# Editing a nanobody against ribosomal protein uL18

The target is large ribosomal subunit protein uL18 from Verrucomicrobiota.

Target sequence: MKLSKKKELSQKRRWRIRKKVNGTGDRPRVCVRFTNKNIHAQCIDDEKSHTLLGIATTHSDYKDILPNVGGAEKFGSAFGSKIKGAGVSSIVFDRAGRKYHGCVKAFADALRKEGLQF

Starting nanobody, numbered sequentially: QVKLQESGGGLVQPGGSLRLSCASSVPNSSFHNRGWYRQAPGKQRELVAGIFSSGGTDYADSVKGRFTISRDDAKNTVFLQMNSLTTEDTAVYYCNAVLLYGYYLDKYWGQGTQVTVSS

The two are predicted to dock like this:
Amino acid sequence: MKLSKKKELSQKRRWRIRKKVNGTGDRPRVCVRFTNKNIHAQCIDDEKSHTLLGIATTHSDYKDILPNVGGAEKFGSAFGSKIKGAGVSSIVFDRAGRKYHGCVKAFADALRKEGLQF
Amino acid sequence: QVKLQESGGGLVQPGGSLRLSCASSVPNSSFHNRGWYRQAPGKQRELVAGIFSSGGTDYADSVKGRFTISRDDAKNTVFLQMNSLTTEDTAVYYCNAVLLYGYYLDKYWGQGTQVTVSS
């Protein structure tokens, strides 16, 4: 069993993880991605397989926010406020298997400070 | 153009009940959620109850067990059944609807209906 089977098993693991972290319209899944230059965040309804809300530092509204701990806090506050403004109070936070520290923690803590429950 | 129209407000004694209605000019299924907010004099507008297209509901802690949100999708209407009213429930009640477009969102509001709880 070589490289192709290893890829298949890895895909099945990712699918199982996503099944366990499942968002709905009333309790959507929030995920965040930090790249070298940018931050992207989405609020996802997995039952309908579509994004309900999203923001990114590539957008002019957020272009000054850097992908570091301070930026993650600012970005999390902005996204948390947007989610609350859309009438959503409860979410499922998706760490995508990452440890709960650094930028991911700062982002999540900011969401909680905005009043989101998870 | 989305239009929301509330009805059912009025004067009621403490312990009484009222049922608010809010009709939409477009189908309920067009929105991510519908809801009721209220604003008492000198206070900020606060969420009272919400109903999502999924059927899920959400309530403010102060109204849980006393208020029930429901909808009639055939009539594009949401309702708020308000029981065991107290003077603390006196406010202008606004119905609300939210459309989500990923980066953008639209919120629509009715003109409001006064609910007064007084002996």

All structures and outcomes here come from computer prediction, not from experiments.

## S54R/Y101F/Y103L

The S54R/Y101F/Y103L variant is predicted to bind far worse than the starting design, our first baseline. Binder S54 hydrogen-bonds to target D26, while Y101 only grazes target L52. Binder Y103 packs against target I55, H59 and Y62 and hydrogen-bonds to H59 and D61. Losing that ring could be costly, but the variant has no reliable pose and the edits cannot be separated.

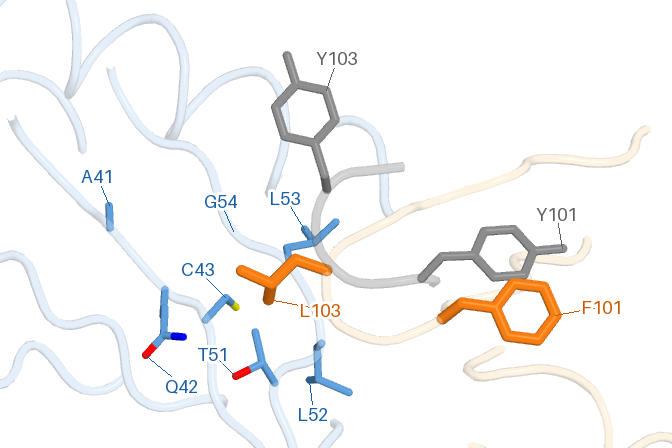
Y103L and Y101F on the baseline pose near target T51 to G54, with old side chains gray, new ones orange and target residues blue. In every panel, a dashed line is a polar contact in that particular model; the text follows the consensus of the predictions, so the two can differ.

## V98E/G102M/Y104I

V98E/G102M/Y104I severely hinders predicted binding, leaving no dependable pose. In the baseline's CDR3, V98 rests on target A86, G102 forms backbone hydrogen bonds with target L52 and G54, and Y104 is peripheral. A charge beside alanine, or added bulk where the backbones meet, could be responsible.

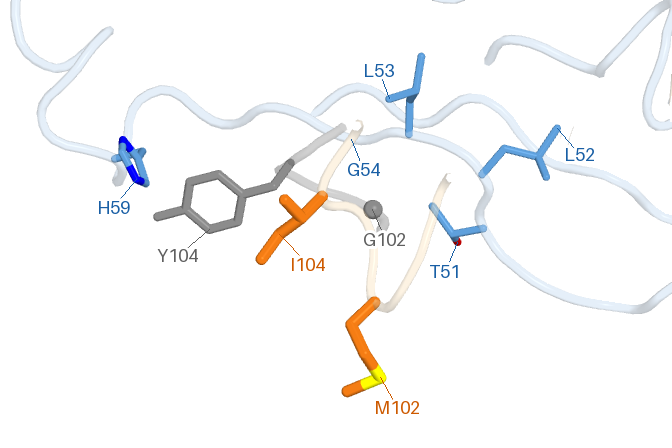
Y104I and G102M on the baseline pose, near target L52, G54 and H59.

## H32Y/N33R/S54N

The H32Y/N33R/S54N variant is expected to gain affinity and becomes the baseline. Binder Y32 keeps histidine's hydrogen bond to the target G25 backbone and extends its packing from L52 to G25, A86 and V88. At binder position 33, the hydrogen bond moves from the backbone of target A86 to that of G87. Binder N54 retains the bond to target D26 and adds packing on G25 and D26. Fuller coverage probably helps, though no single edit can take the credit.

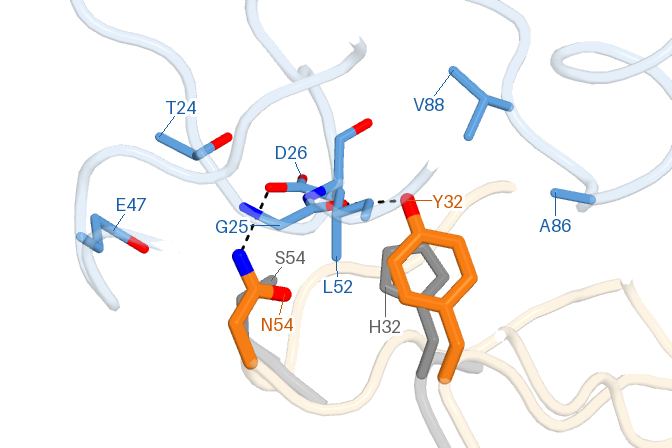
H32Y and S54N beside target G25, D26, L52, A86 and V88.

## G56D

G56D makes a far worse predicted binder than the baseline. Binder G56, in CDR2, only brushes target D26, and with aspartate the complex has no convincing pose. The loop may need glycine's small size or backbone flexibility.

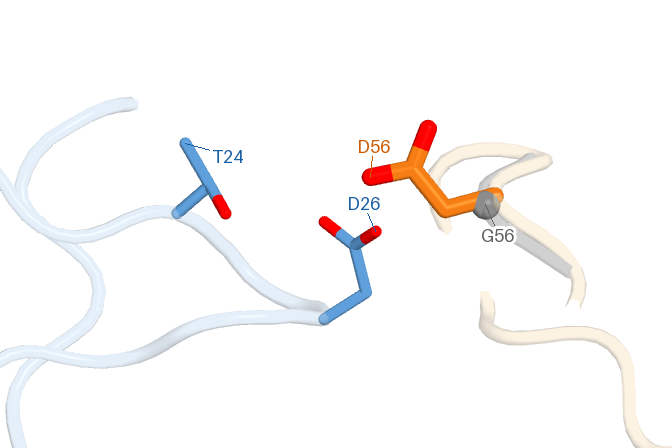
G56D on the baseline pose, near target T24 and D26.

## L105V

For this binder, L105V helps modelled binding and is carried forward. In the current baseline, leucine packs only on target A86, whereas valine also meets L53 and K82. The shorter hydrophobic side chain seems to fit better, even though binder R33 loses its hydrogen bond to target G87.

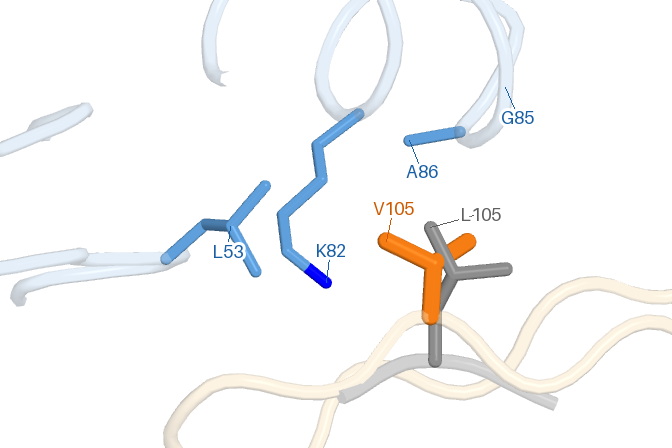
L105V among target L53, K82, G85 and A86.

## K107Q

The K107Q variant is predicted to lose much of its affinity. Binder K107 has only a slight contact with target G85, and glutamine has no lasting contact at all. The pose shifts, and binder F52 leaves target G87. Lysine may help orient the binder, but so faint a contact does not explain so large a loss.

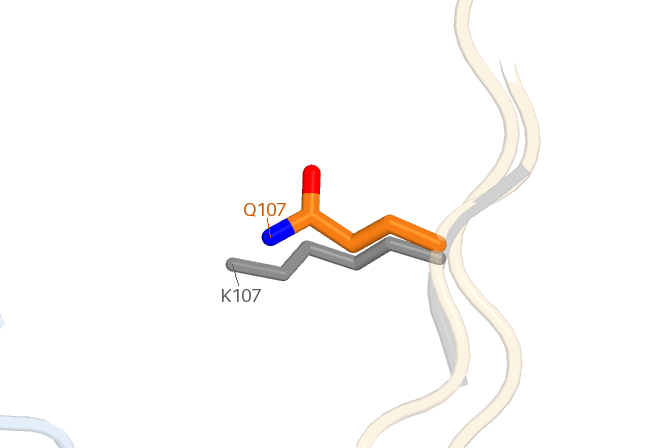
K107Q with the old binder laid onto the new pose, and no target residue near enough to draw.

## G56R/V105A

G56R/V105A gives a much weaker predicted binder, with no trustworthy pose. Arginine replaces the glycine near target D26, and alanine shortens the valine lying on target L53, K82 and A86. With both charges now faring badly at binder position 56, glycine itself may matter, although lost packing could also explain this result.

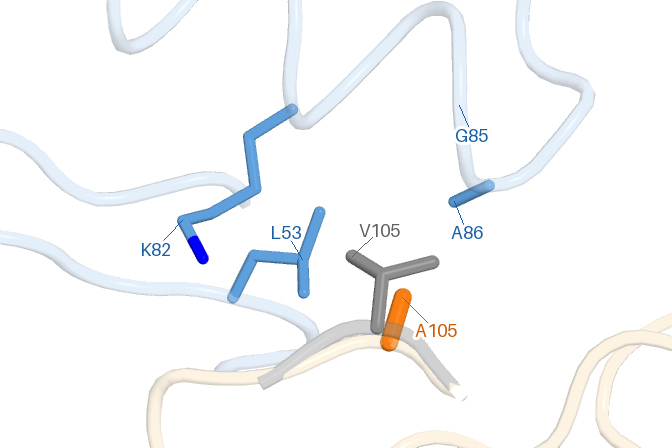
V105A beside target L53, K82, G85 and A86.

## F52Y/S53N/Y104L

F52Y/S53N/Y104L greatly hinders computed binding, and no clear pose emerges. Binder F52 sits against target D26, G87 and V88, while binder S53 and Y104 make only glancing contacts. An added hydroxyl may not suit the ring's site, but the other edits remain suspects.

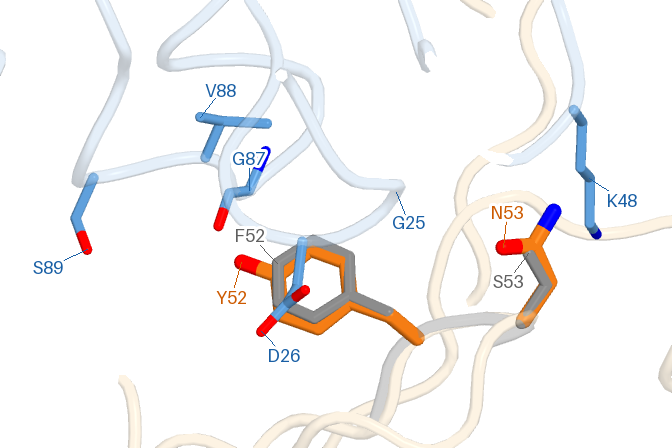
F52Y and S53N on the baseline pose, near target D26, K48, G87 and V88.

## D58L/Y103E

Expect the D58L/Y103E variant to lose affinity heavily. Binder D58 just reaches target G87 and S89, and Y103 covers target G54, I55, H59 and Y62. Glutamate is a poor substitute for that broad ring, and leucine's side chain cannot hydrogen-bond. With no credible pose, either could be the cause.

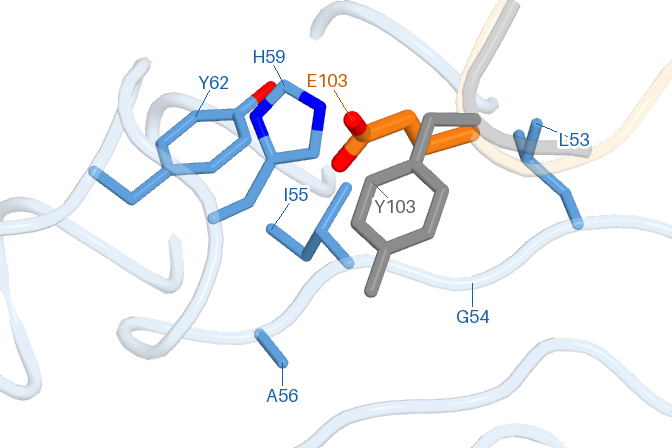
Y103E on the baseline pose, near target G54, I55, H59 and Y62.

## G56E/D58F/L100G

The G56E/D58F/L100G variant is a far worse binder in the predictions and finds no reliable pose. It again replaces the CDR2 glycine, puts a bulky ring near target G87 and S89, and removes the leucine resting on target L52. Their separate costs are unknown here.

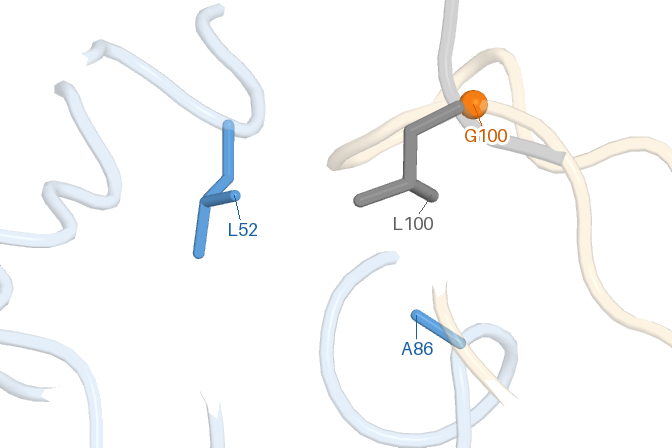
L100G on the baseline pose, near target L52 and A86.

## R33Q/F52R

R33Q/F52R sharply hinders predicted binding. Binder R33 and F52 both lie against target G87, with F52 also covering D26 and V88. Arginine at 52 might seem a good partner for the acidic D26, but the variant has no dependable pose, perhaps because the hydrophobic ring is gone.

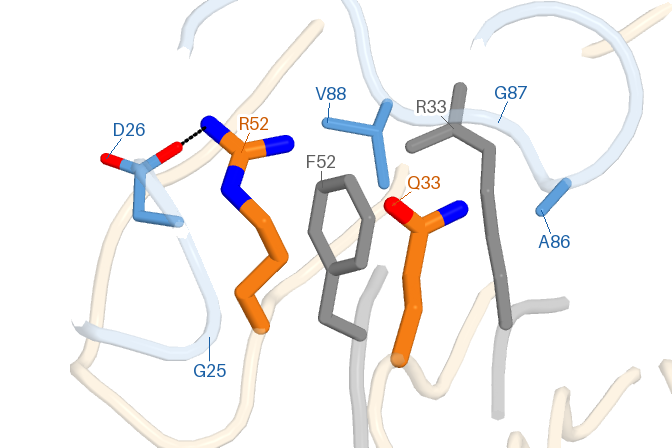
F52R and R33Q near target D26, G87 and V88.

## D58N

The D58N variant should gain affinity, according to the predictions, and becomes the baseline. Where aspartate made little contact, asparagine hydrogen-bonds to target S89 and the backbone of G87. Its amide can donate a hydrogen bond to a backbone carbonyl, which a charged aspartate cannot, and that likely helps. Binder R33 also regains its bond to target G87, while F52 stops packing there.

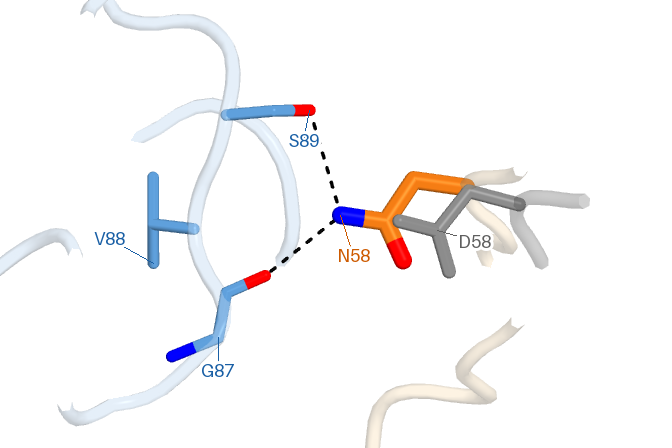
D58N beside target G87, V88 and S89.

## Y103F

Y103F is predicted to bind about as well as the baseline and is not kept. Phenylalanine preserves the packing on target I55 and H59 and the backbone hydrogen bond to K82, and adds contact with G54 and A56. The ring appears to matter more than the hydroxyl.

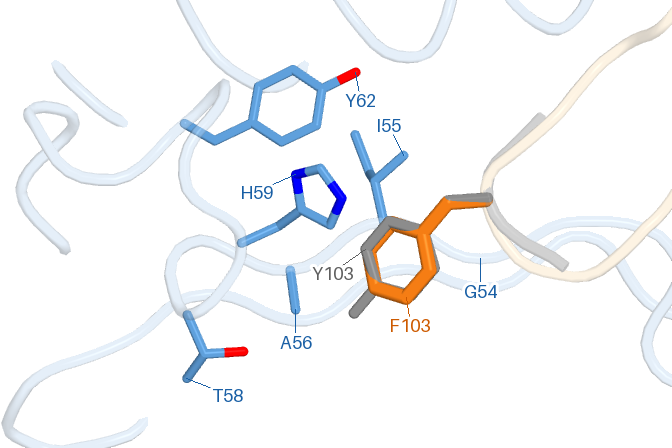
Y103F among target G54, I55, A56, H59 and Y62.

## R33K/F52K

For this binder, R33K/F52K badly hinders modelled binding, leaving no convincing pose. The edits replace the arginine bonded to target G87 and the ring against target D26 and V88. Lysine keeps the charge at 33 but has neither arginine's broad tip nor phenylalanine's flat face, so either loss could count.

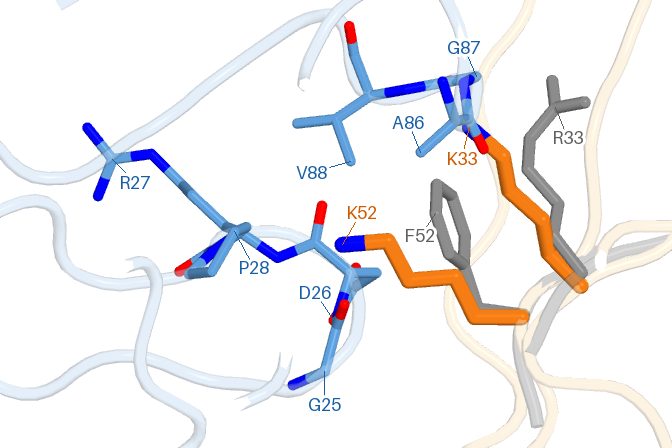
F52K and R33K on the baseline pose, near target D26, G87 and V88.

## F52H

The F52H variant is expected to lose a great deal of affinity. Histidine offers a smaller, more polar ring to target D26 and V88, and no trustworthy pose results. This lone edit suggests that the site wants a nonpolar ring, consistent with the variants carrying tyrosine, arginine or lysine here.

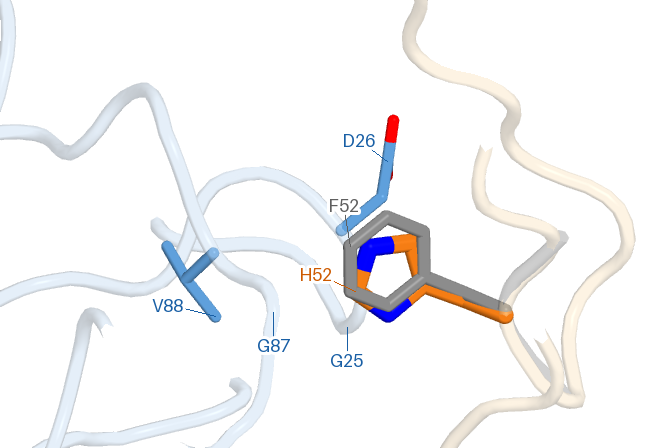
F52H on the baseline pose, near target G25, D26, G87 and V88.

## L100G

L100G alone makes a worse predicted binder than the baseline. Leucine packs on target L52 and L53, whereas glycine only skims L52. Binder G102 gains a backbone hydrogen bond with target L52, and Y103 gains bonds to target H59 and D61, but these apparently cannot make up for the missing hydrophobic contact.

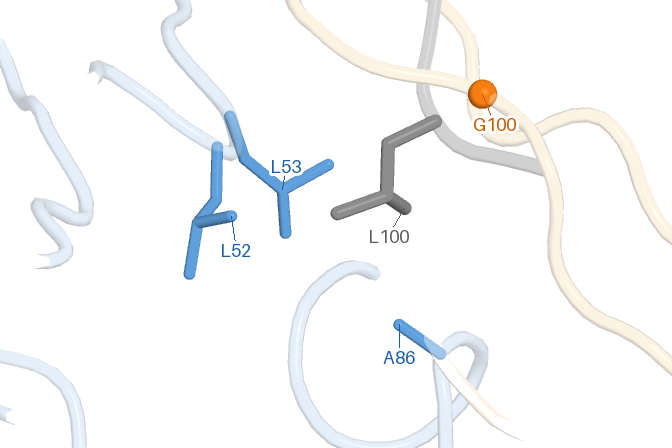
L100G beside target L52, L53 and A86.

## L99R/Y101D

L99R/Y101D helps predicted binding and is kept. Neither CDR3 position holds a lasting target contact before or after. Nearby, binder G102 gains a backbone hydrogen bond with target L52, and Y103 gains a hydrogen bond to target D61. The charged pair may settle the loop indirectly, but the contacts do not show how, or which edit matters.

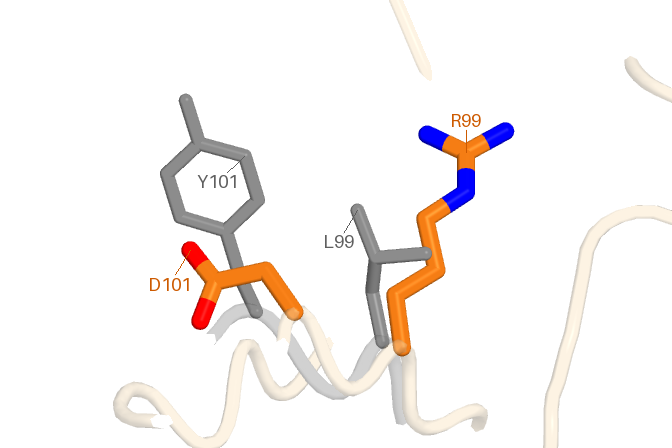
L99R and Y101D, with no target residue near enough to draw.

## The resulting design

The best design combines H32Y/N33R/S54N/D58N/L99R/Y101D/L105V. It has a confidently modelled interface and is predicted to bind far better than the start.

Final sequence: QVKLQESGGGLVQPGGSLRLSCASSVPNSSFYRRGWYRQAPGKQRELVAGIFSNGGTNYADSVKGRFTISRDDAKNTVFLQMNSLTTEDTAVYYCNAVRLDGYYVDKYWGQGTQVTVSS

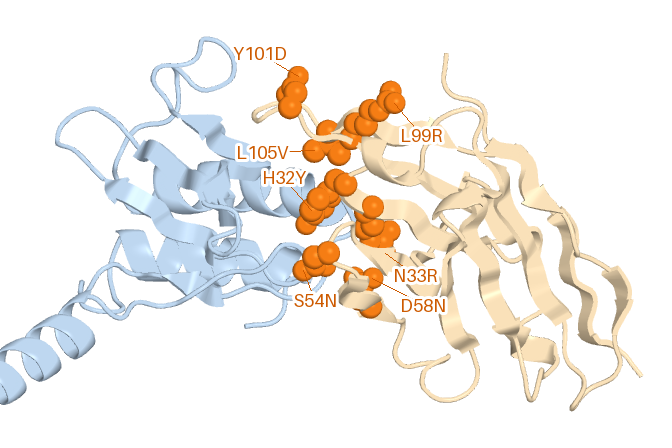
The final complex, with the target pale blue, the binder pale orange and the changed side chains as orange spheres.

## What the predictions favor

Along the target's L52 to I55 strand and neighboring helix, the predictions favor hydrophobic CDR3 side chains: leucine at 100, a compact valine at 105, and tyrosine or phenylalanine at 103. The best design also retains V98 against target A86 and G102 for backbone pairing, and it accommodates charges at 99 and 101.

At the target loops around G25 and G87, they favor binder F52 for nonpolar packing and N58 for hydrogen bonding, along with Y32, R33 and N54, which were introduced as a set.

They argue against replacing binder G56 with a charged residue, making position 52 more polar, stripping the side chain from 100 or trading K107 for glutamine. Variants without a ring at 103 also fare poorly, though always alongside other edits.